Designing a nanobody against a DUF2442 domain-containing protein

The target is a DUF2442 domain-containing protein, or possibly one domain of it, with this sequence: MGKEGDLRVWHIPQVPMKAFYVEVKSIEEAIKILNVLANYDDFEFINKVKPDYSNVQGLERWENGGWIEWEDENYNSILEVIDEAE

Its site spans helices, strands and loops, mixing acidic side chains with hydrophobic patches. The binder is a 125-residue nanobody that starts as: QVQLQESGGGLVQAGGSLRLSCTTSGFLSRRSLISWFRQAPGEEREFVGEILVGNDLTRYADSVKGRFTISRDNAKNTFYLQMNSLKTEDTAVYYCARILRGLPPSKVNSPSTPWGQGTQVTVSS

Modelled complex:
Amino acid sequence: MGKEGDLRVWHIPQVPMKAFYVEVKSIEEAIKILNVLANYDDFEFINKVKPDYSNVQGLERWENGGWIEWEDENYNSILEVIDEAE
Amino acid sequence: QVQLQESGGGLVQAGGSLRLSCTTSGFLSRRSLISWFRQAPGEEREFVGEILVGNDLTRYADSVKGRFTISRDNAKNTFYLQMNSLKTEDTAVYYCARILRGLPPSKVNSPSTPWGQGTQVTVSS
């Protein structure tokens, strides 16, 4: 059960696998975790741990009894926020 | 805003080689993929391959693996698609696009995704 405003990262290393979730406390923490997960997919592929990858990831917020996609005040997804900050 | 322009297309005989260029302007974050797609008349756009700007990691569609190679020249903001052992089935308009790594497929087709205008490759038998 979530509390209003709870955040979690979701990450699918290879579609259509089940999502891997990481509870986070802030947007800053979410960005770090998202980057780590994506970079670790790269590492595993380069080192032949897996034969391919096609990851999809994002951030969800608990709102009104369910997880919904997080967006900033300008309706940007977390990936767009990361892209703008780099 | 990222802008992309493909070049290097042309007519080539089967078994030949051709190198396409994707010249980019604007900022490319480390999370950017430069992805190549192709579309033959009456067919859906098909993924060819891509390179991740942050670490130069490449991957390819099975249909071109071993024949096509993606590389880049950071000094010129240019990305290359080297196409070897060309087949008539490779005939298509080739496009490059900038895509954010991890973006859901539905967002890739969004009008906000920057695409080039395309360059025609024709492989004759």
């Amino acid at each position: 059960m979530g509390k209003e405003g709870d955040l979690r990262v979701w990450h699918i290393p290879q579609v259509p696998m089940k999502a891997f979730y990481v509870e986070v406390k802030s947007i800053e923490e979410a960005i770090k975790i998202l980057n780590v997960l994506a970079n670790y997919d790269d590492f595993e592929f380069i080192n032949k741990v897996k034969p391919d990858y096609s990851n999809v990831q994002g951030l969800e917020r608990w709102e009104n009894g369910g997880w919904i996609e997080w967006e900033d005040e300008n309706y940007n997804s977390i990936l767009e926020v990361i892209d703008e900050a780099e | 805003q990222v802008q992309l322009q493909e070049s290097g297309g042309g007519l080539v005989q089967a078994g030949g080689s051709l190198r396409l260029s994707c010249t980019t302007s604007g900022f490319l974050s480390r999370r950017s993929l430069i992805s190549w797609f192709r579309q033959a008349p009456g067919e859906e756009r098909e993924f060819v391959g891509e390179i991740l700007v942050g670490n130069d990691l490449t991957r390819y569609a099975d249909s071109v693996k071993g024949r096509f190679t993606i590389s880049r020249d950071n000094a010129k903001n240019t990305f290359y698609l080297q196409m070897n052992s060309l087949k008539t089935e490779d005939t298509a308009v080739y496009y490059c696009a900038r895509i954010l790594r991890g973006l859901p497929p539905s967002k890739v087709n969004s009008p906000s995704t920057p695409w080039g205008q395309g360059t025609q490759v024709t492989v004759s038998s």

Numbering runs sequentially along each chain and follows no antibody scheme. The nanobody meets the target through three loops, CDR1, CDR2 and CDR3, and each set of substitutions is made in the working design, the best nanobody so far. However believable, all structures and binding effects here are computed, not measured.

What happens when Ser29 goes to Asn, Arg30 to Asp and Leu52 to Arg? The set is predicted to be neutral and is not kept. In CDR1, Asn29 preserves the hydrogen bond to target Asp83, but Asp30 puts a negative charge beside target Glu86. In CDR2, Arg52 gains a salt bridge with target Asp42, so attraction and repulsion may cancel.

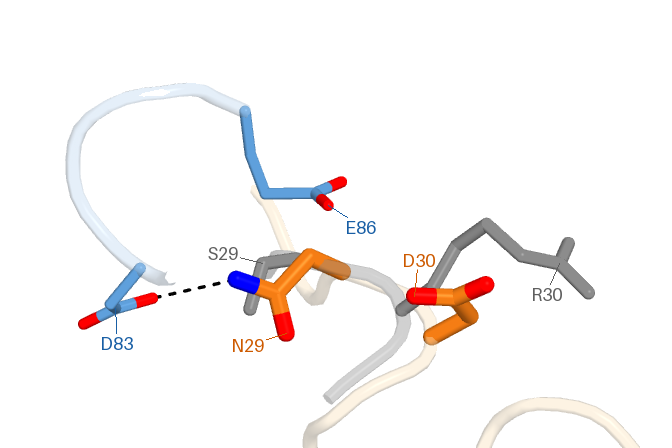
Ser29 to Asn and Arg30 to Asp by target Asp83 and Glu86, with old side chains gray, new ones orange and target residues blue. In every panel, a dashed line is a polar contact in that particular model; some don't hold up in repeat predictions, and the text doesn't count them.

Does changing Ile34 to Met and Asn109 to Tyr matter? Binding is predicted to stay about the same, and the working design stands. Neither position makes steady contact with the target before or after, which probably explains the indifference.

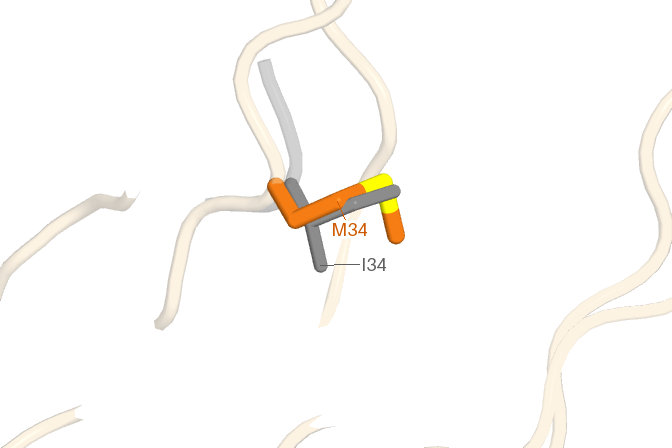
Ile34 to Met, with no target residue near enough to draw.

What about Arg31 to Tyr, Leu57 to Lys and Ile99 to Pro? This design is predicted to diminish binding sharply. Arg31 normally hydrogen-bonds to target Asn35 and Gln57, while Leu57 rests against target Asp42, Phe45, Ile46 and Tyr53. Losing those bonds or putting a charge on that largely hydrophobic patch could be costly, as could a proline in CDR3. The variant cannot be placed reliably on the target, so its own contacts are unknown.

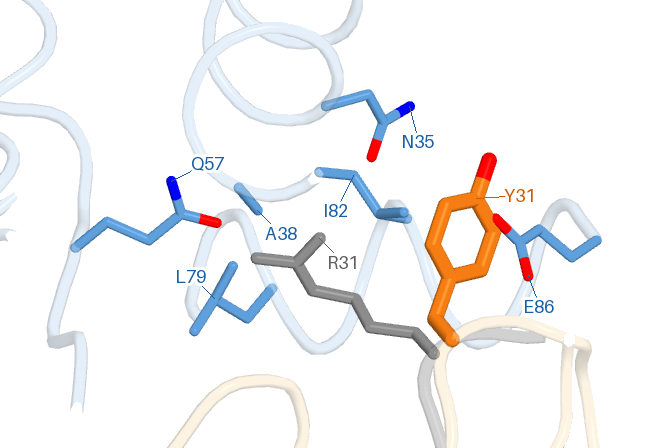
Arg31 to Tyr, overlaid on the earlier pose near target Asn35, Gln57 and Ile82.

How does a design with Arg31 to Lys, Arg101 to Lys and Lys107 to Asp fare? It is predicted to be strongly deleterious, with no dependable binding mode. Arg101 in CDR3 lies against target Ala38, hydrogen-bonds to Asn39 and pairs with Asp42. Lysine keeps the charge but lacks arginine's flat, branched hydrogen-bonding group, which may matter at both positions. Asp107 might also repel target Glu80.

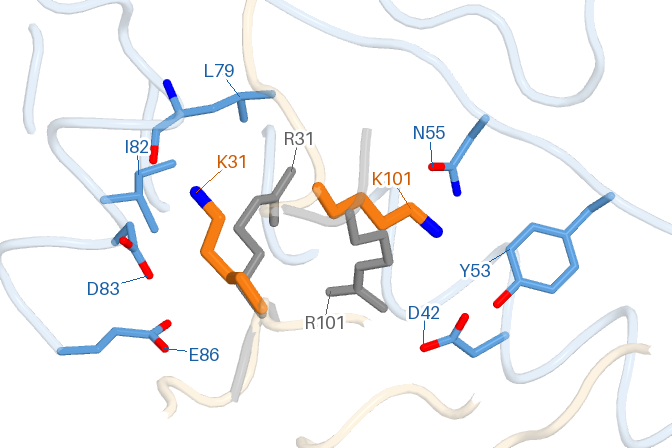
Arg31 to Lys and Arg101 to Lys, overlaid on the earlier pose near target Asp42 and Ile82.

What follows from Ser29 to Tyr with Gly102 to Ala? Binding is predicted to diminish greatly, and the nanobody's placement becomes uncertain. In the working design, Ser29 hydrogen-bonds to target Asp83, and Gly102 bonds backbone to backbone with target Gln57 on a strand. Even a methyl group could obstruct so close an approach, though the bulky tyrosine may share the blame.

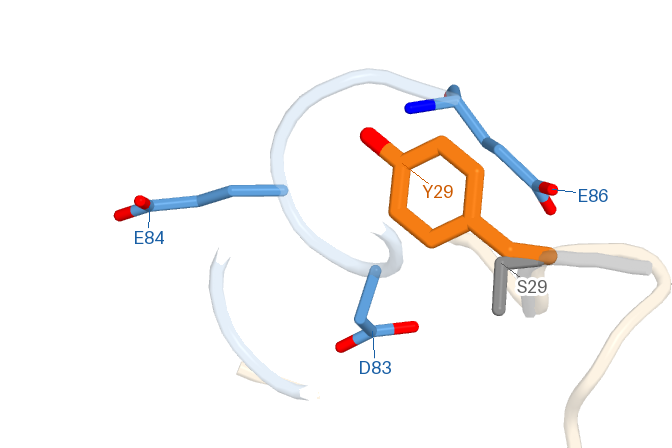
Ser29 to Tyr, superimposed on the earlier pose by target Asp83, Glu84 and Glu86.

And Ser29 to Asn, Leu100 to Tyr and Gly102 to Phe? These are predicted to be highly deleterious. No trustworthy complex emerges, but the rings might crowd both Leu100's seat on target Leu79, Glu80 and Asp83 and the glycine's backbone bond. Asn29 is a less likely cause, having appeared in a neutral design.

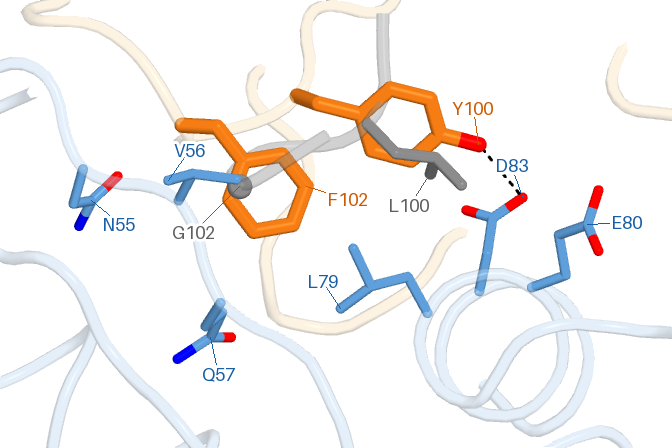
Gly102 to Phe and Leu100 to Tyr near target Gln57, Leu79 and Asp83.

What is the effect of Ser29 to Phe, Arg31 to Ser and Arg101 to Lys? The trio is predicted to diminish binding. The new contacts are unclear, but phenylalanine cannot make serine's side-chain hydrogen bonds, and Ser31 probably falls short of target Asn35 and Gln57. Lys101 may only partly replace arginine at target Asn39 and Asp42.

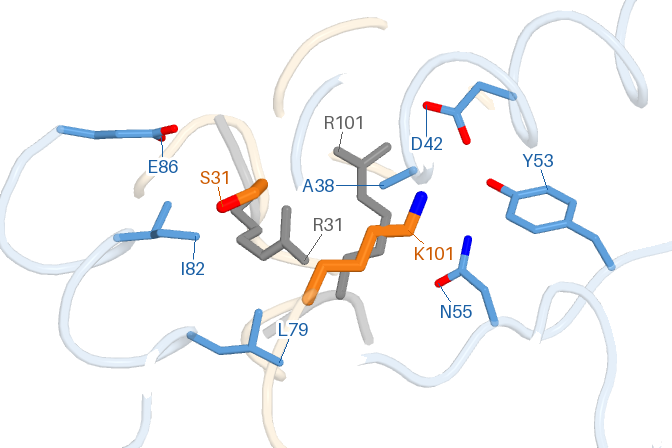
Arg31 to Ser and Arg101 to Lys, set on the earlier pose near target Ala38, Asp42 and Ile82.

Suppose Ser32 goes to Gly and Arg101 to Tyr? The pair is predicted to be deleterious, leaving the bound arrangement in doubt. Ser32 only grazes target Asp83, so losing Arg101's salt bridge to target Asp42 is the more obvious explanation, although glycine could also loosen CDR1.

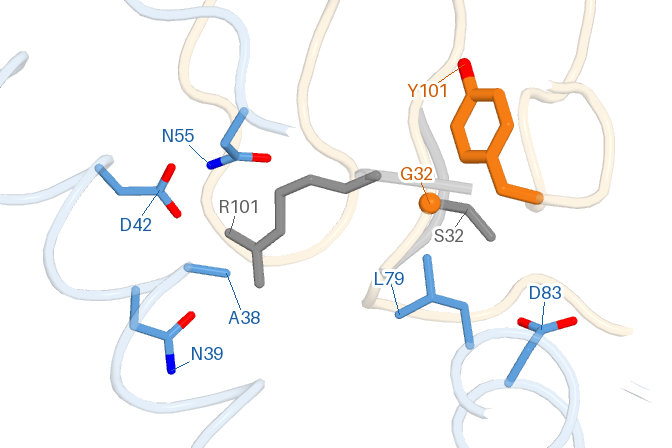
Arg101 to Tyr and Ser32 to Gly, overlaid on the earlier pose by target Asn39, Asp42 and Asp83.

What do Arg59 to Val, Arg98 to Tyr and Leu103 to Tyr do together? They are predicted to diminish binding, and no clear docking results. The arginines form salt bridges with target Asp52 and Asp83 respectively, which neither replacement can make. That loss seems a likely cause, though Tyr103 also adds bulk where leucine just brushes target Val56 and Leu79.

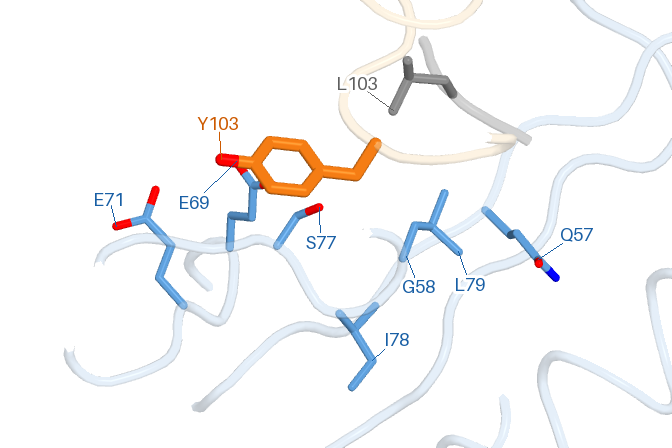
Leu103 to Tyr, placed on the earlier pose near target Gln57, Glu69 and Leu79.

How about Arg31 to Val with Arg101 to His? This design is predicted to be deleterious. Its geometry is unresolved, but both side chains are shorter, with valine nonpolar and histidine mostly uncharged. They probably cannot sustain the arginines' links to target Asn35, Gln57, Asn39 and Asp42.

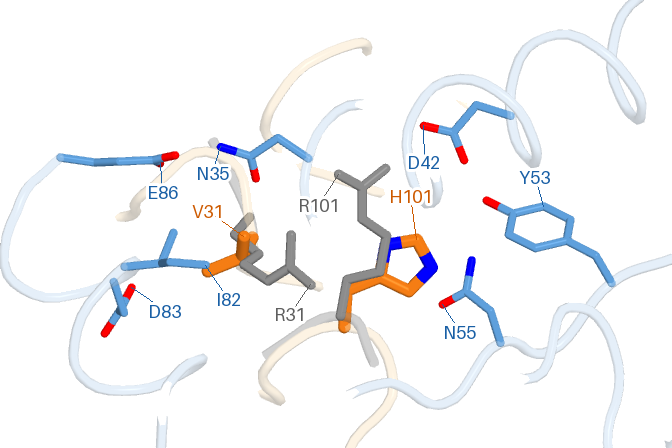
Arg101 to His and Arg31 to Val, overlaid on the earlier pose near target Asn35 and Asp42.

What comes of Arg30 to Tyr and Arg59 to Tyr? Binding is predicted to diminish, so the starting nanobody remains the working design. Arg30's hydrogen bond to target Glu86 involves backbone and might survive substitution, whereas Arg59's salt bridge to target Asp52 needs the charge. Without a reliable model of the complex, neither substitution can be singled out.

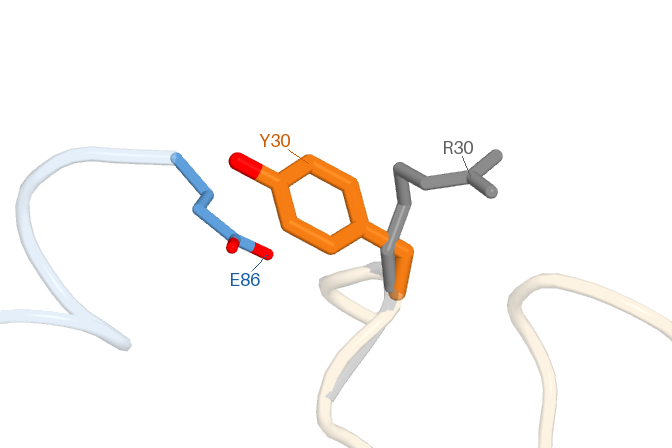
Arg30 to Tyr, superimposed on the earlier pose beside target Glu86.

What if Leu57 goes to Val and Pro104 to Arg? The pair is predicted to boost binding, and this becomes the working design. Val57 stays on target Phe45 and Ile46 while giving up Asp42 and Tyr53. Where Pro104 hardly reaches target Val56, Arg104 lies against target Trp10 and forms a salt bridge with Glu69. The added CDR3 contacts plausibly drive the gain, but neither substitution is tested alone.

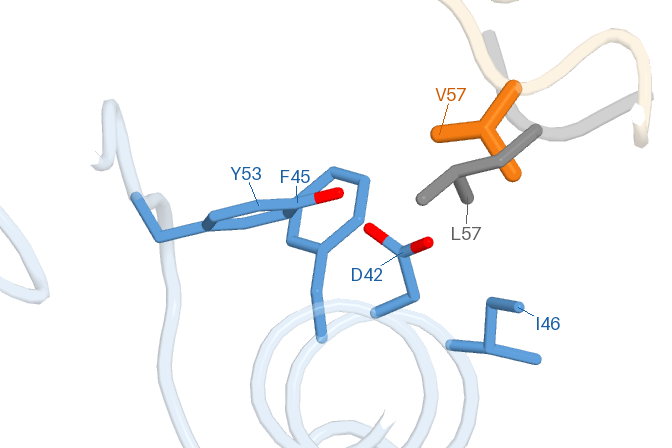
Leu57 to Val by target Asp42, Phe45, Ile46 and Tyr53.

How do Leu52 to Met and Ser112 to Ile affect this design? They are predicted to be severely deleterious, with no settled position for the nanobody. The original residues make only glancing contact with target Asp42 and Glu80 respectively, so the contacts do not explain a loss this large.

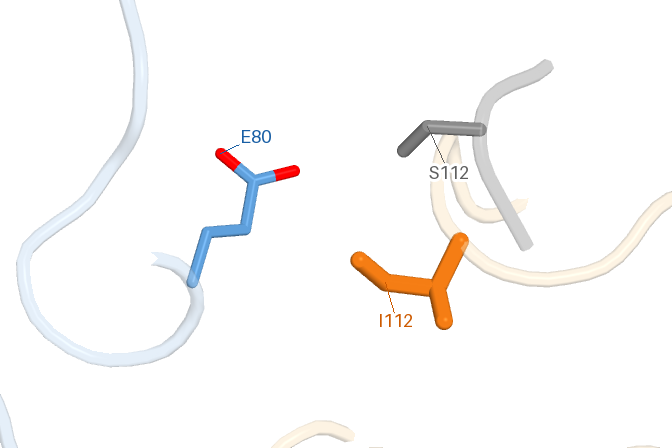
Ser112 to Ile, overlaid on the earlier pose beside target Glu80.

What about Leu52 to Glu, Leu100 to Tyr and Arg104 to Tyr? Together they are predicted to diminish binding steeply. The fit cannot be modelled with confidence, but Glu52 may repel target Asp42, Tyr100 may crowd the helix bearing target Asp83, and Tyr104 cannot keep the salt bridge to target Glu69.

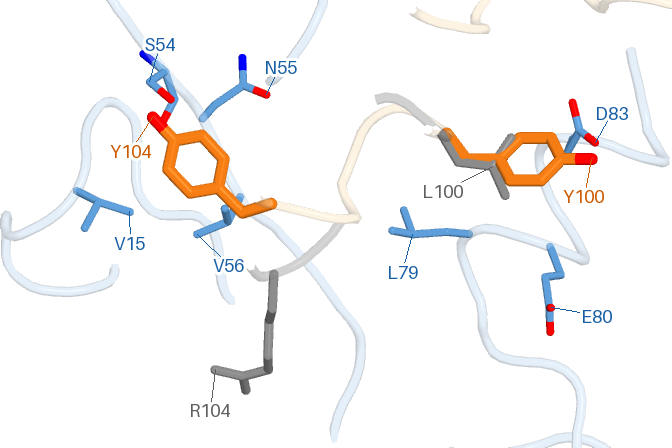
Leu100 to Tyr and Arg104 to Tyr, set on the earlier pose near target Val56, Leu79 and Asp83.

What results from Phe27 to Arg, Leu103 to Val and Arg104 to Tyr? The combination is predicted to be strongly beneficial, and all three substitutions enter the working design. Phe27, which touches target Glu86 at the start, has no steady contact by this stage, whereas Arg27 hydrogen-bonds to the backbone of target Asp83 and Glu86. Tyr104 gives up the salt bridge but covers both Trp10 and Val56 of the target, a hydrophobic surface suited to a ring.

Val103 and Leu100 ease away from target Leu79, while Ser29 gains packing against target Asp83 and Arg59 against target Phe45. No single substitution can take the credit. Since Tyr104 also appears in the preceding design, that loss probably owes more to Glu52 or Tyr100.

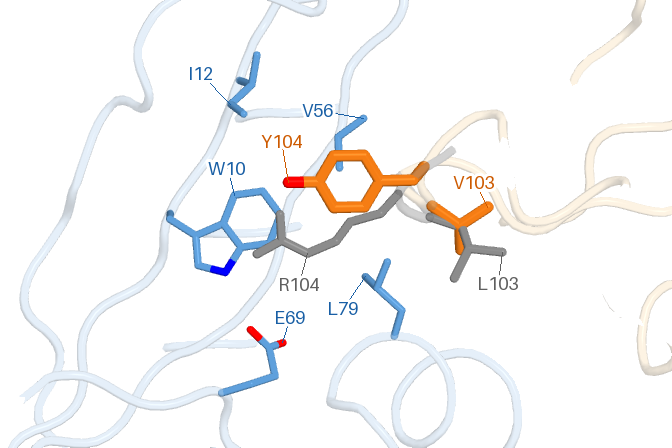
Arg104 to Tyr and Leu103 to Val among target Trp10, Ile12, Val56, Glu69 and Leu79.

Does anything change with Gly102 to Asn and Pro105 to Asn? Binding is predicted to diminish greatly, and no credible docking remains. As with alanine and phenylalanine, a side chain at position 102 may disrupt the backbone bond to target Gln57. Pro105 only skims target Val56, but its rigidity could help shape the loop.

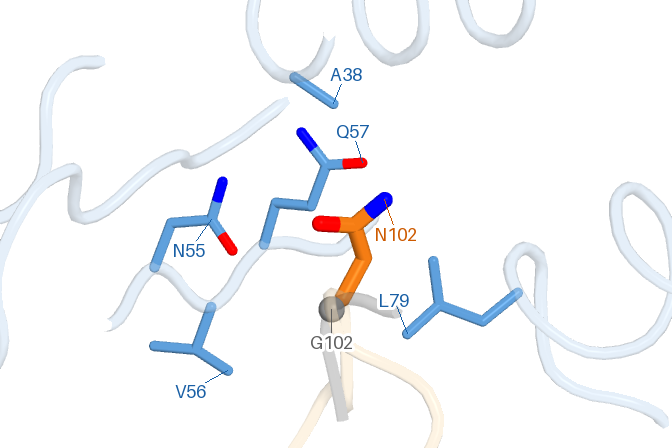
Gly102 to Asn near target Asn55, Val56 and Gln57.

How does Arg31 to Asn with Leu100 to Pro turn out? It is predicted to be highly deleterious, and its interface is undefined. Arg31 now hydrogen-bonds to target Gln57, lies along Ile82 and has a backbone bond to Glu86. Asparagine probably lacks that reach, and proline may distort CDR3 where Leu100 meets target Asp83.

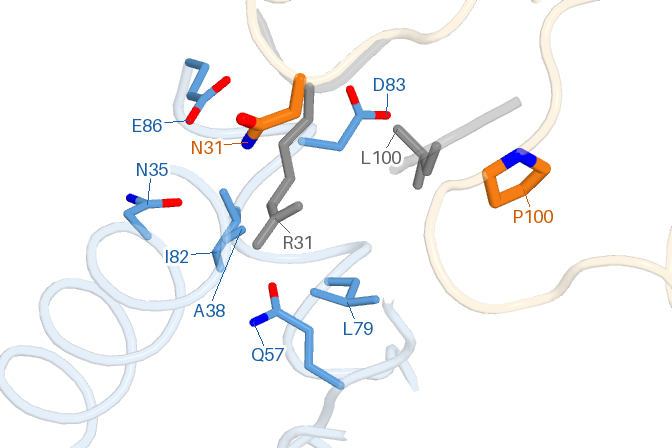
Arg31 to Asn and Leu100 to Pro, overlaid on the earlier pose near target Gln57, Ile82 and Asp83.

What happens with Arg27 to Ala, Ser29 to Met and Arg31 to Leu? These are predicted to diminish binding sharply, so the working design stands. The variant's orientation is uncertain, but three CDR1 residues that hydrogen-bond to target Asp83, Glu86 or Gln57 become nonpolar, presumably removing much of that loop's hold.

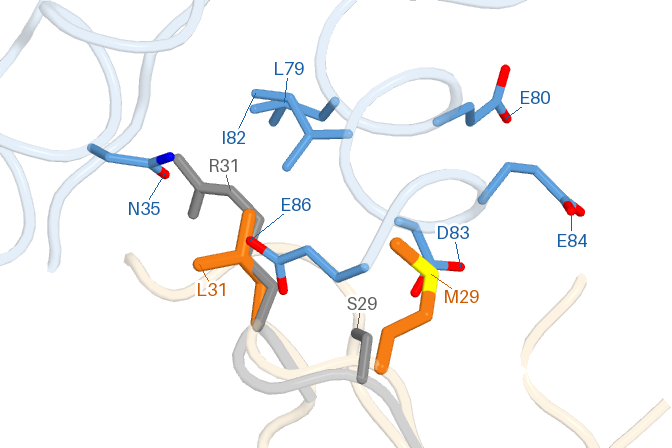
Arg31 to Leu and Ser29 to Met, placed on the earlier pose near target Ile82, Asp83 and Glu86.

The best design overall carries Phe27 to Arg, Leu57 to Val, Leu103 to Val and Pro104 to Tyr. Together these are predicted to boost binding greatly over the start, with moderate confidence in the modelled interface. Its sequence is: QVQLQESGGGLVQAGGSLRLSCTTSGRLSRRSLISWFRQAPGEEREFVGEILVGNDVTRYADSVKGRFTISRDNAKNTFYLQMNSLKTEDTAVYYCARILRGVYPSKVNSPSTPWGQGTQVTVSS

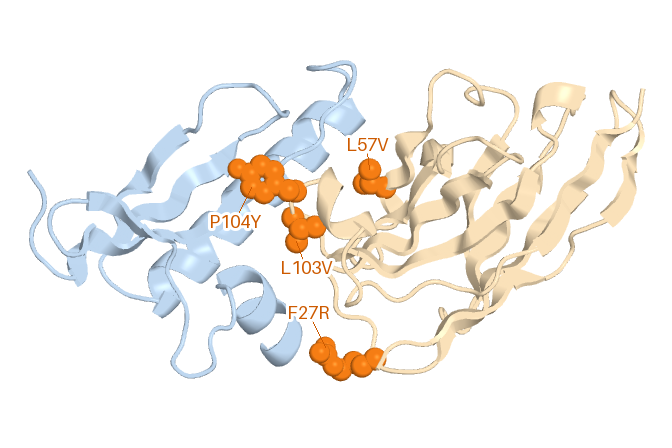
The final complex, with the target pale blue, the binder pale orange and side chains that differ from the start as orange spheres.

What, then, does this target want from a binder? The predictions favor hydrogen-bond donors and positive charges facing its acidic residues. Binder Arg27, Ser29, Arg30, Arg31 and Arg98 gather around target Asp83 and Glu86. Binder Asn55 and Arg101 engage target Asp42, and binder Arg59 pairs with target Asp52. The favored design also has a compact hydrophobic residue at position 57 for target Phe45 and Ile46, an aromatic ring at 104 for target Trp10 and Val56, and glycine at 102 for the backbone of target Gln57.

The predictions argue against replacing binder Arg31 or Arg101, even with lysine, adding a side chain at 102, or putting tyrosine or proline at 100. They also disfavor large hydrophobic residues at 29 and losing the salt bridges at 59 and 98. Because every design changes several residues at once, these preferences are inferred from combinations.